# Mutating a nanobody against a TonB C-terminal domain-containing protein

The target is a TonB C-terminal domain-containing protein from Bacteroidota.

Target sequence: MNIKNFTKVFLIFSIMLVSFNSFSQKKQILTEEEQVQEEVGKEIETAFKSEAFLKKMSKKFPTIKGYVVTDISVVQNGKIATFFKVDSDIKDNDFFEFLSDYLLNYKFNFKLPKQQKYKIRQTIEI

Starting nanobody, numbered sequentially along the chain: QVQLQESGGGLVQAGGSLRLSCAASGTTSSFLEMGWYRQAPGKERELVASISIIGNTNYADSVKGRFTISRDNAKNTVYLQMNSLKPEDTAVYYCAVGNGVSPGGGGEYDYWGQGTQVTVSS

The predicted pose of the binder on its target:
């Protein structure tokens, strides 16, 4: 392969890599409630077990342990429109202020079809 | 069972002030959303003000700059400071609380008070 052909092949391959990176960073559109429920569960578990989250919890709320059952309404852009506290054994108001702020600023790594929204029940272990 | 007790209503002259309070009892759980609604005779109930557990507030256009909502999370109590009252503010004021919260406020309300009368005379 001469250098001009190698440059064209490299450029085409680089364009494909940039396109794949764009697609791999572009959020999937989930069309089925069961898929949404599964992905919400995975992302919530990962977020609440992350090193960053646990570090913040140990600093701000070192004695808080328990569960929160929540209904999370996920909308088109992967944001949470409504957080509903269904049940919990945690009574600390400052913790719920923190949790509400955390969830309402959380953005899922997926999207929904236009005008679609799902209410997904999750249990969060703290 | 959750119970809401409003207080602070009454008769006041136009230009006056009132402070409404609403204490929630019968639970140790935090409420994520608290608010005040009002209903004048023959009219639909309307949102006056709401406040989330994270401090986000929402006001009806007709009361912006005159009314201030606040909450005491430790006491499960919500307040409405009403200044520069007008005859148009005459209504029954209802406290509402709930466990739903949204970024824009005005979330879902699970429990409602019995209401307190506010009457603003000319």
């Amino acid at each position: 392969m001469n250098i001009k052909n190698f440059t064209k092949v490299f450029l085409i391959f680089s364009i494909m890599l940039v396109s794949f990176n764009s697609f791999s960073q572009k959020k999937q559109i989930l069309t089925e409630e069961e898929q949404v429920q599964e992905e919400v569960g995975k992302e919530i578990e990962t977020a609440f077990k992350s090193e960053a989250f646990l570090k913040k919890m140990s600093k701000k709320f070192p004695t808080i342990k328990g569960y929160v059952v929540t209904d999370i309404s996920v909308v088109q852009n992967g944001k949470i429109a409504t957080f509903f506290k269904v049940d919990s054994d945690i009574k600390d108001n400052d913790f719920f202020e923190f949790l509400s702020d955390y969830l309402l600023n959380y953005k899922f790594n997926f999207k929904l079809p236009k005008q679609q929204k799902y209410k997904i029940r999750q249990t969060i272990e703290i | 069972q959750v119970q809401l007790q409003e207080s602070g209503g009454g008769l006041v002259q136009a230009g006056g002030s009132l402070r409404l309070s609403c204490a929630a009892s019968g639970t140790t759980s935090s409420f994520l959303e608290m608010g005040w609604y009002r209903q004048a005779p023959g009219k639909e109930r309307e949102l006056v003000a709401s406040i989330s557990i994270i401090g986000n507030t929402n006001y009806a256009d007709s009361v912006k700059g005159r009314f201030t909502i606040s909450r005491d999370n430790a006491k499960n109590t919500v307040y409405l400071q009403m200044n520069s009252l007008k005859p148009e503010d005459t209504a029954v004021y209802y406290c509402a609380v709930g466990n739903g919260v949204s970024p824009g406020g005005g979330g879902e309300y699970d429990y409602w008070g019995q209401g307190t009368q506010v009457t603003v005379s000319s």

All structures and effects on binding are computed rather than measured, reflecting how a prediction model judges the interface.

## Round 1: E to T at position 33, G to K at position 100

Given these mutations, the variant is expected to fall far short of its parent, the starting design, in binding. The binder's E33, in CDR1, has no steady target contact, while G100, in CDR3, grazes target strand residues F83 and F84. Lysine may crowd that strand, but the variant cannot be placed reliably, and either mutation could be responsible.

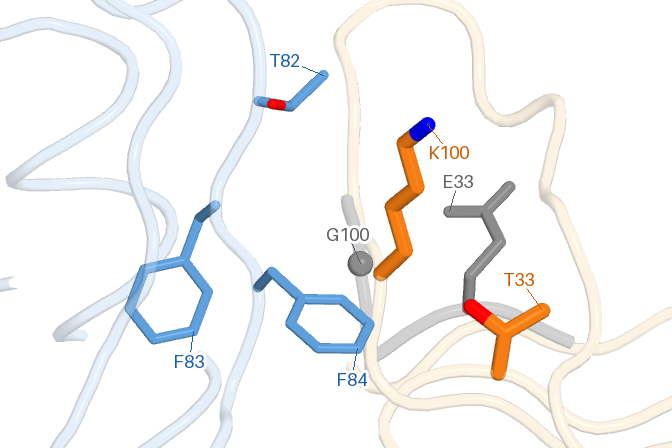
G to K at position 100 and E to T at position 33, with old side chains gray, new ones orange, and target T82, F83 and F84 blue. Here and below, any dashes link polar atoms that lie close in one sampled model; the text goes by what most predictions agree on, which may be fewer bonds.

## Round 2: L to P at position 32, V to I at position 101

The predicted affinity with this pair trails the parent's by a wide margin. In the parent, L32 of CDR1 rests against target F83 and K85, while V101 of CDR3 forms a backbone hydrogen bond with F83 and touches target L104. No dependable complex emerges. Proline may distort CDR1, or isoleucine may be too large for the valine's place.

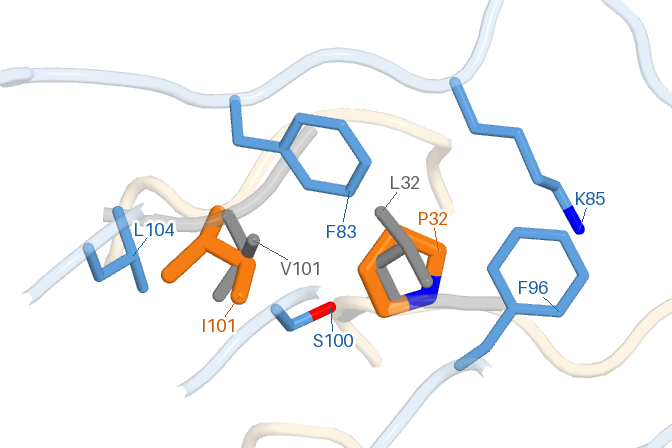
Both mutations overlaid on the parent's pose, with target F83, K85 and L104.

## Round 3: S to A at position 30, V to Y at position 101

Introducing these mutations sharply lowers predicted affinity. The parent's S30, in CDR1, hydrogen-bonds to target K85 and N93. Alanine removes its hydroxyl, and tyrosine puts a large ring where valine fits against target F83 and L104. Either could hurt, though the new contacts are too uncertain to say.

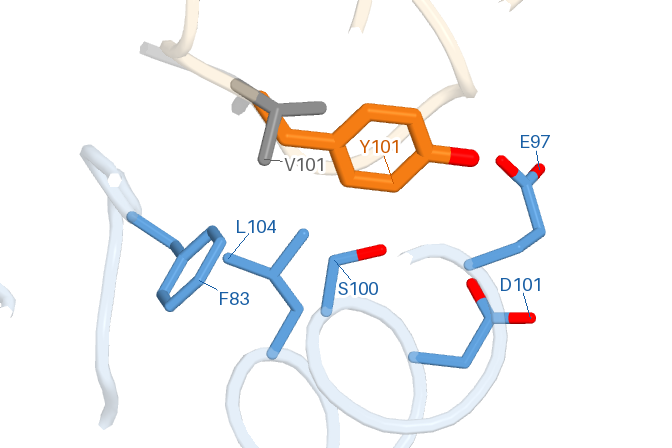
V to Y at position 101, with target F83, S100 and L104.

## Round 4: N to S at position 99, D to Y at position 110

With these two CDR3 mutations, the variant is expected to bind much less well than the parent. Binder N99 and D110 both lean on target F84, and N99 pairs its backbone with target K85. Serine offers less packing surface, while tyrosine trades charge for bulk. Without a trustworthy pose, the cause stays open.

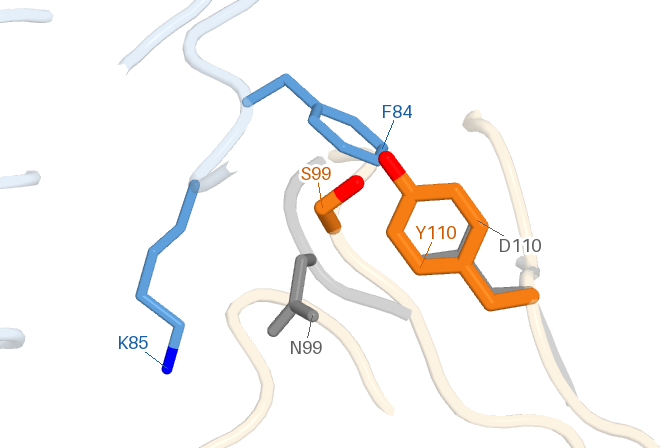
Both mutations superimposed on the parent's pose, with target F84 and K85.

## Round 5: S to T at position 30, P to Y at position 103

The modelled affinity conferred by this pair exceeds the parent's. In CDR3, P103 touches only target L104. Y103 keeps that contact, reaches target K79 and A81, and forms a backbone hydrogen bond with A81. Proline lacks an amide hydrogen, so replacing it plausibly extends the pairing along the target strand, although the two mutations are not tested separately.

Binder T30 keeps the backbone bond to target K85 but lets go of N93. CDR2 also shifts: I53 trades target F96 and E97 for N93, and I54 trades target S100 for N93 and D94. Both mutations carry forward into the new parent.

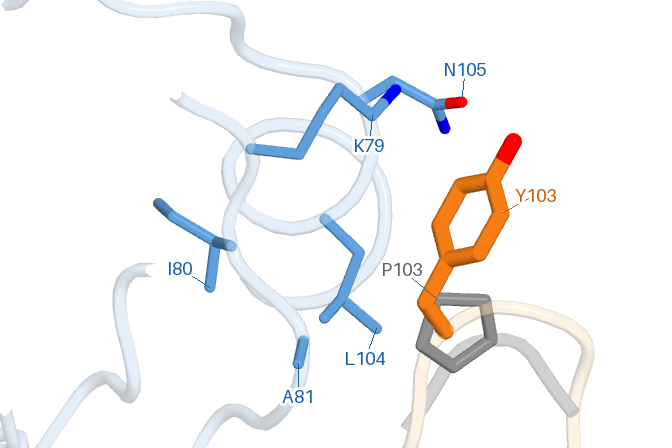
P to Y at position 103, with target K79, A81 and L104.

## Round 6: N to D at position 99, V to P at position 101

Making these substitutions greatly reduces predicted affinity. The parent's N99 and V101 pair backbone to backbone with target K85 and F83, respectively. Proline cannot donate a backbone hydrogen bond and suits strands poorly, so it may disrupt this pairing. The variant has no reliable pose to confirm that, and aspartate's charge may also matter.

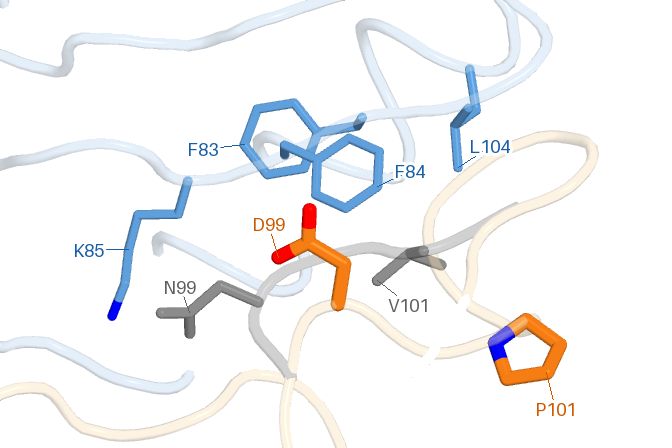
Both mutations laid over the parent's pose, with target F83, K85 and L104.

## Round 7: I to L at position 53, G to H at position 100

Given this pair, binding is expected to fall well below the parent's. Binder I53, in CDR2, lies against target helix residue N93, and leucine changes only its branching. Histidine is the more drastic change, adding a ring beside target F83 and F84. Crowding there is a reasonable guess, but the model cannot settle on a complex.

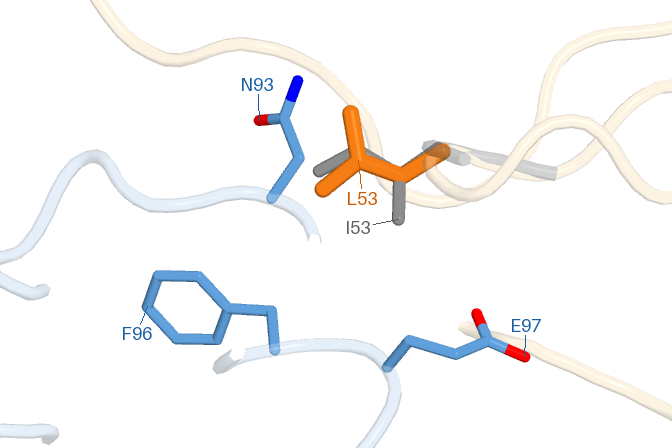
I to L at position 53 on the parent's pose, with target N93, F96 and E97.

## Round 8: L to D at position 32, G to V at position 100

The computed affinity of this variant lags far behind the parent's. Binder L32 now sits among target F83, K85 and F96, and burying a carboxylate against two aromatic rings is probably costly, even with lysine nearby. Valine also restricts a backbone that glycine leaves flexible. The new contacts cannot be assigned with confidence.

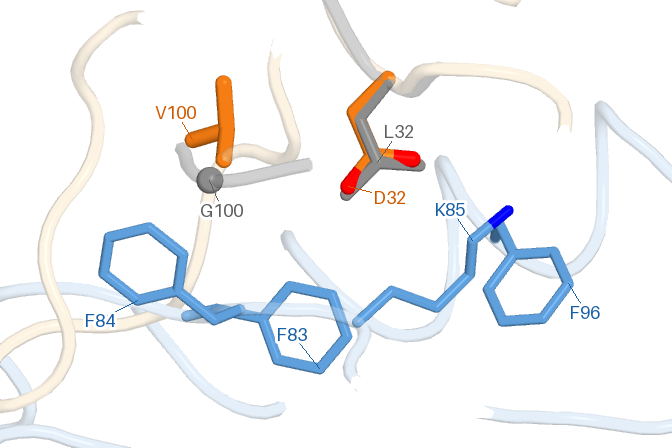
Both mutations overlaid on the parent's pose, with target F83, F84, K85 and F96.

## Round 9: S to A at position 29, N to Y at position 99

Introducing this pair leaves predicted affinity about the same. In CDR1, S29 only brushes target K85, and A29 makes no steady contact. Binder Y99 preserves both the packing and the backbone bond that N99 makes with K85. A main-chain interaction can survive a large side-chain change, which may explain the tolerance. Neither mutation is kept.

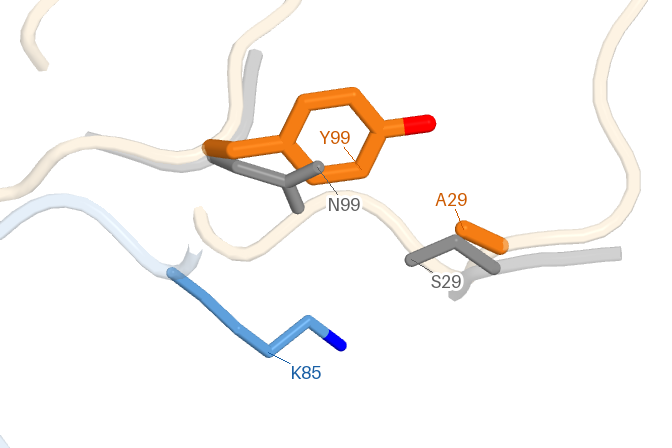
N to Y at position 99 and S to A at position 29, with target K85.

## Round 10: S to E at position 29, I to P at position 54

With these mutations, the variant is expected to bind far more weakly than the parent. Binder I54 lies against target helix residues N93, D94 and E97, and proline may bend CDR2 away from them. Glutamate at position 29 might seem suited to nearby target K85, but no convincing pose emerges to show what either residue does.

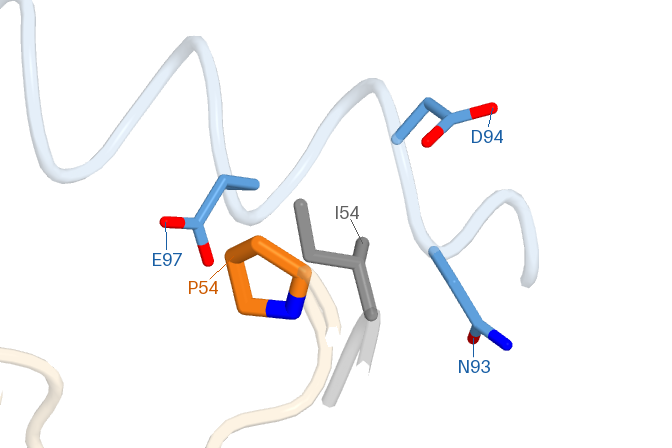
I to P at position 54 on the parent's pose, with target N93, D94 and E97.

## Round 11: V to N at position 101, Y to P at position 103

The affinity predicted for this pair is far below the parent's. Asparagine puts a polar amide where valine meets the hydrophobic target L104, and restoring proline presumably forfeits the backbone bond to target A81. Both readings rest on the parent's contacts, because the variant's placement is uncertain.

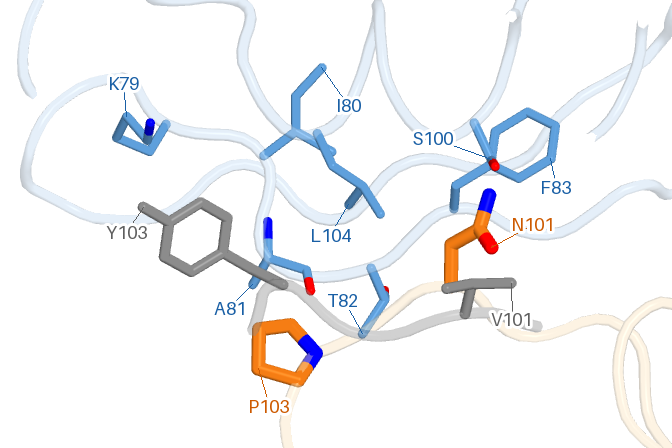
Both mutations superimposed on the parent's pose, with target A81, F83 and L104.

## Round 12: I to S at position 53, V to P at position 101

Putting these mutations into the binder cuts its predicted affinity steeply. Serine shortens the side chain that meets target N93, and proline again threatens the backbone bond to target F83. Both variants carrying P101 lack a credible pose, which casts suspicion on the proline without isolating it.

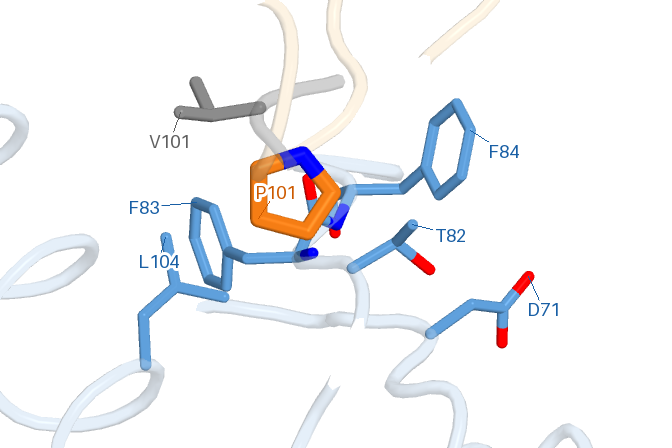
V to P at position 101 on the parent's pose, with target F83, F84 and L104.

## Round 13: I to S at position 54, N to R at position 56

Given these CDR2 mutations, the variant is expected to surpass the parent in binding. The parent holds hydrophobic I54 against target N93, D94 and E97, while its N56 scarcely reaches E97. Now S54 hydrogen-bonds to E97, and R56 forms salt bridges with target E97 and D101. Binder I53 also regains target F96.

A hydroxyl and a positive charge appear to suit this acidic helix face, though their separate contributions are unknown. The variant becomes the parent.

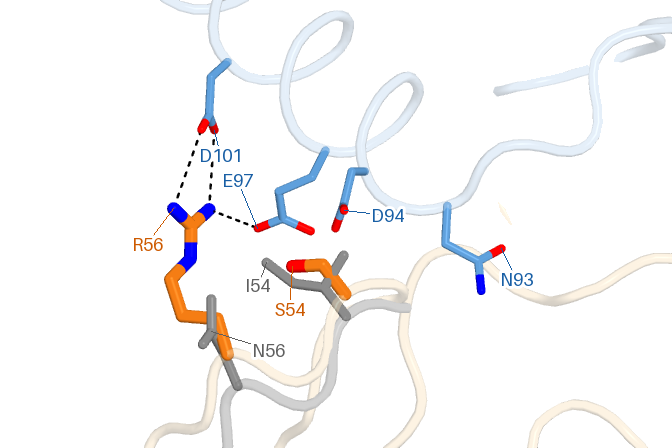
I to S at position 54 and N to R at position 56, with target N93, D94, E97 and D101.

## Round 14: L to M at position 32

The predicted affinity conferred by this single mutation far exceeds the parent's. M32 touches the same target residues as leucine, namely F83, K85 and F96, and binder R56 adds packing against target E97. The contacts alone do not explain so large a gain. Methionine's flexible, unbranched chain may fit more closely against the two rings, where its sulfur could also interact favorably. M32 carries forward.

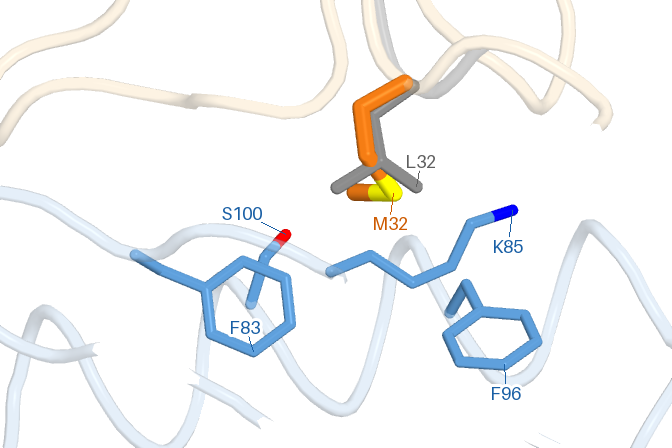
L to M at position 32, with target F83, K85 and F96.

## Round 15: S to R at position 54, G to Y at position 100

Introducing this pair lowers modelled affinity drastically. Arginine looks compatible with the acidic helix, but it replaces a small serine already bonded to target E97. Tyrosine may meanwhile crowd target F83 and F84. The variant cannot be positioned confidently, so the cause is unresolved, and the parent stays.

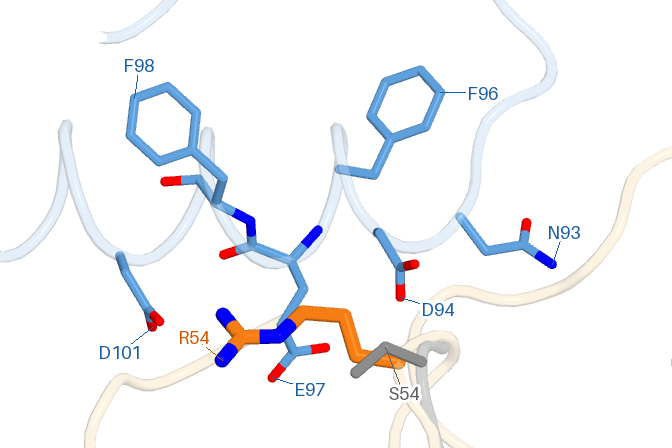
S to R at position 54 on the parent's pose, with target D94, E97 and D101.

## The resulting design

The best design comes from round 14 and is predicted to bind far better than the starting nanobody. It carries T30, M32, S54, R56 and Y103.

Final sequence: QVQLQESGGGLVQAGGSLRLSCAASGTTSTFMEMGWYRQAPGKERELVASISISGRTNYADSVKGRFTISRDNAKNTVYLQMNSLKPEDTAVYYCAVGNGVSYGGGGEYDYWGQGTQVTVSS

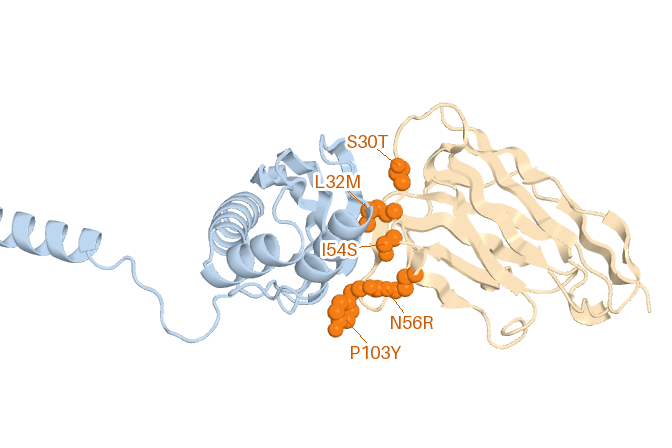
The final complex, with the target pale blue, the binder pale orange and the mutated side chains as orange spheres.

## What this target wants from a binder

The predictions favor a CDR3 that pairs with the target's strand, with binder positions 99, 101 and 103 bonding to the backbone of K85, F83 and A81. Position 99 accepts asparagine or tyrosine, while valine at 101 and tyrosine at 103 cover target L104. Binder T30 adds a bond to target K85, and binder E108 rests against target T82 and F84.

Against target F83 and F96, they favor a flexible hydrophobic side chain at position 32, where methionine gives the only gain traced to one mutation. Along the acidic helix, they favor hydroxyls at binder positions 52 and 54 for target E97, and arginine at 56 for E97 and D101, with binder I53 supplying hydrophobic packing.

They argue against proline at 32, 54, 101 or 103, a negative charge at 32, and replacing binder G100 or V101. These cautions all come from paired mutations, so each marks a likely risk whose individual effect remains untested.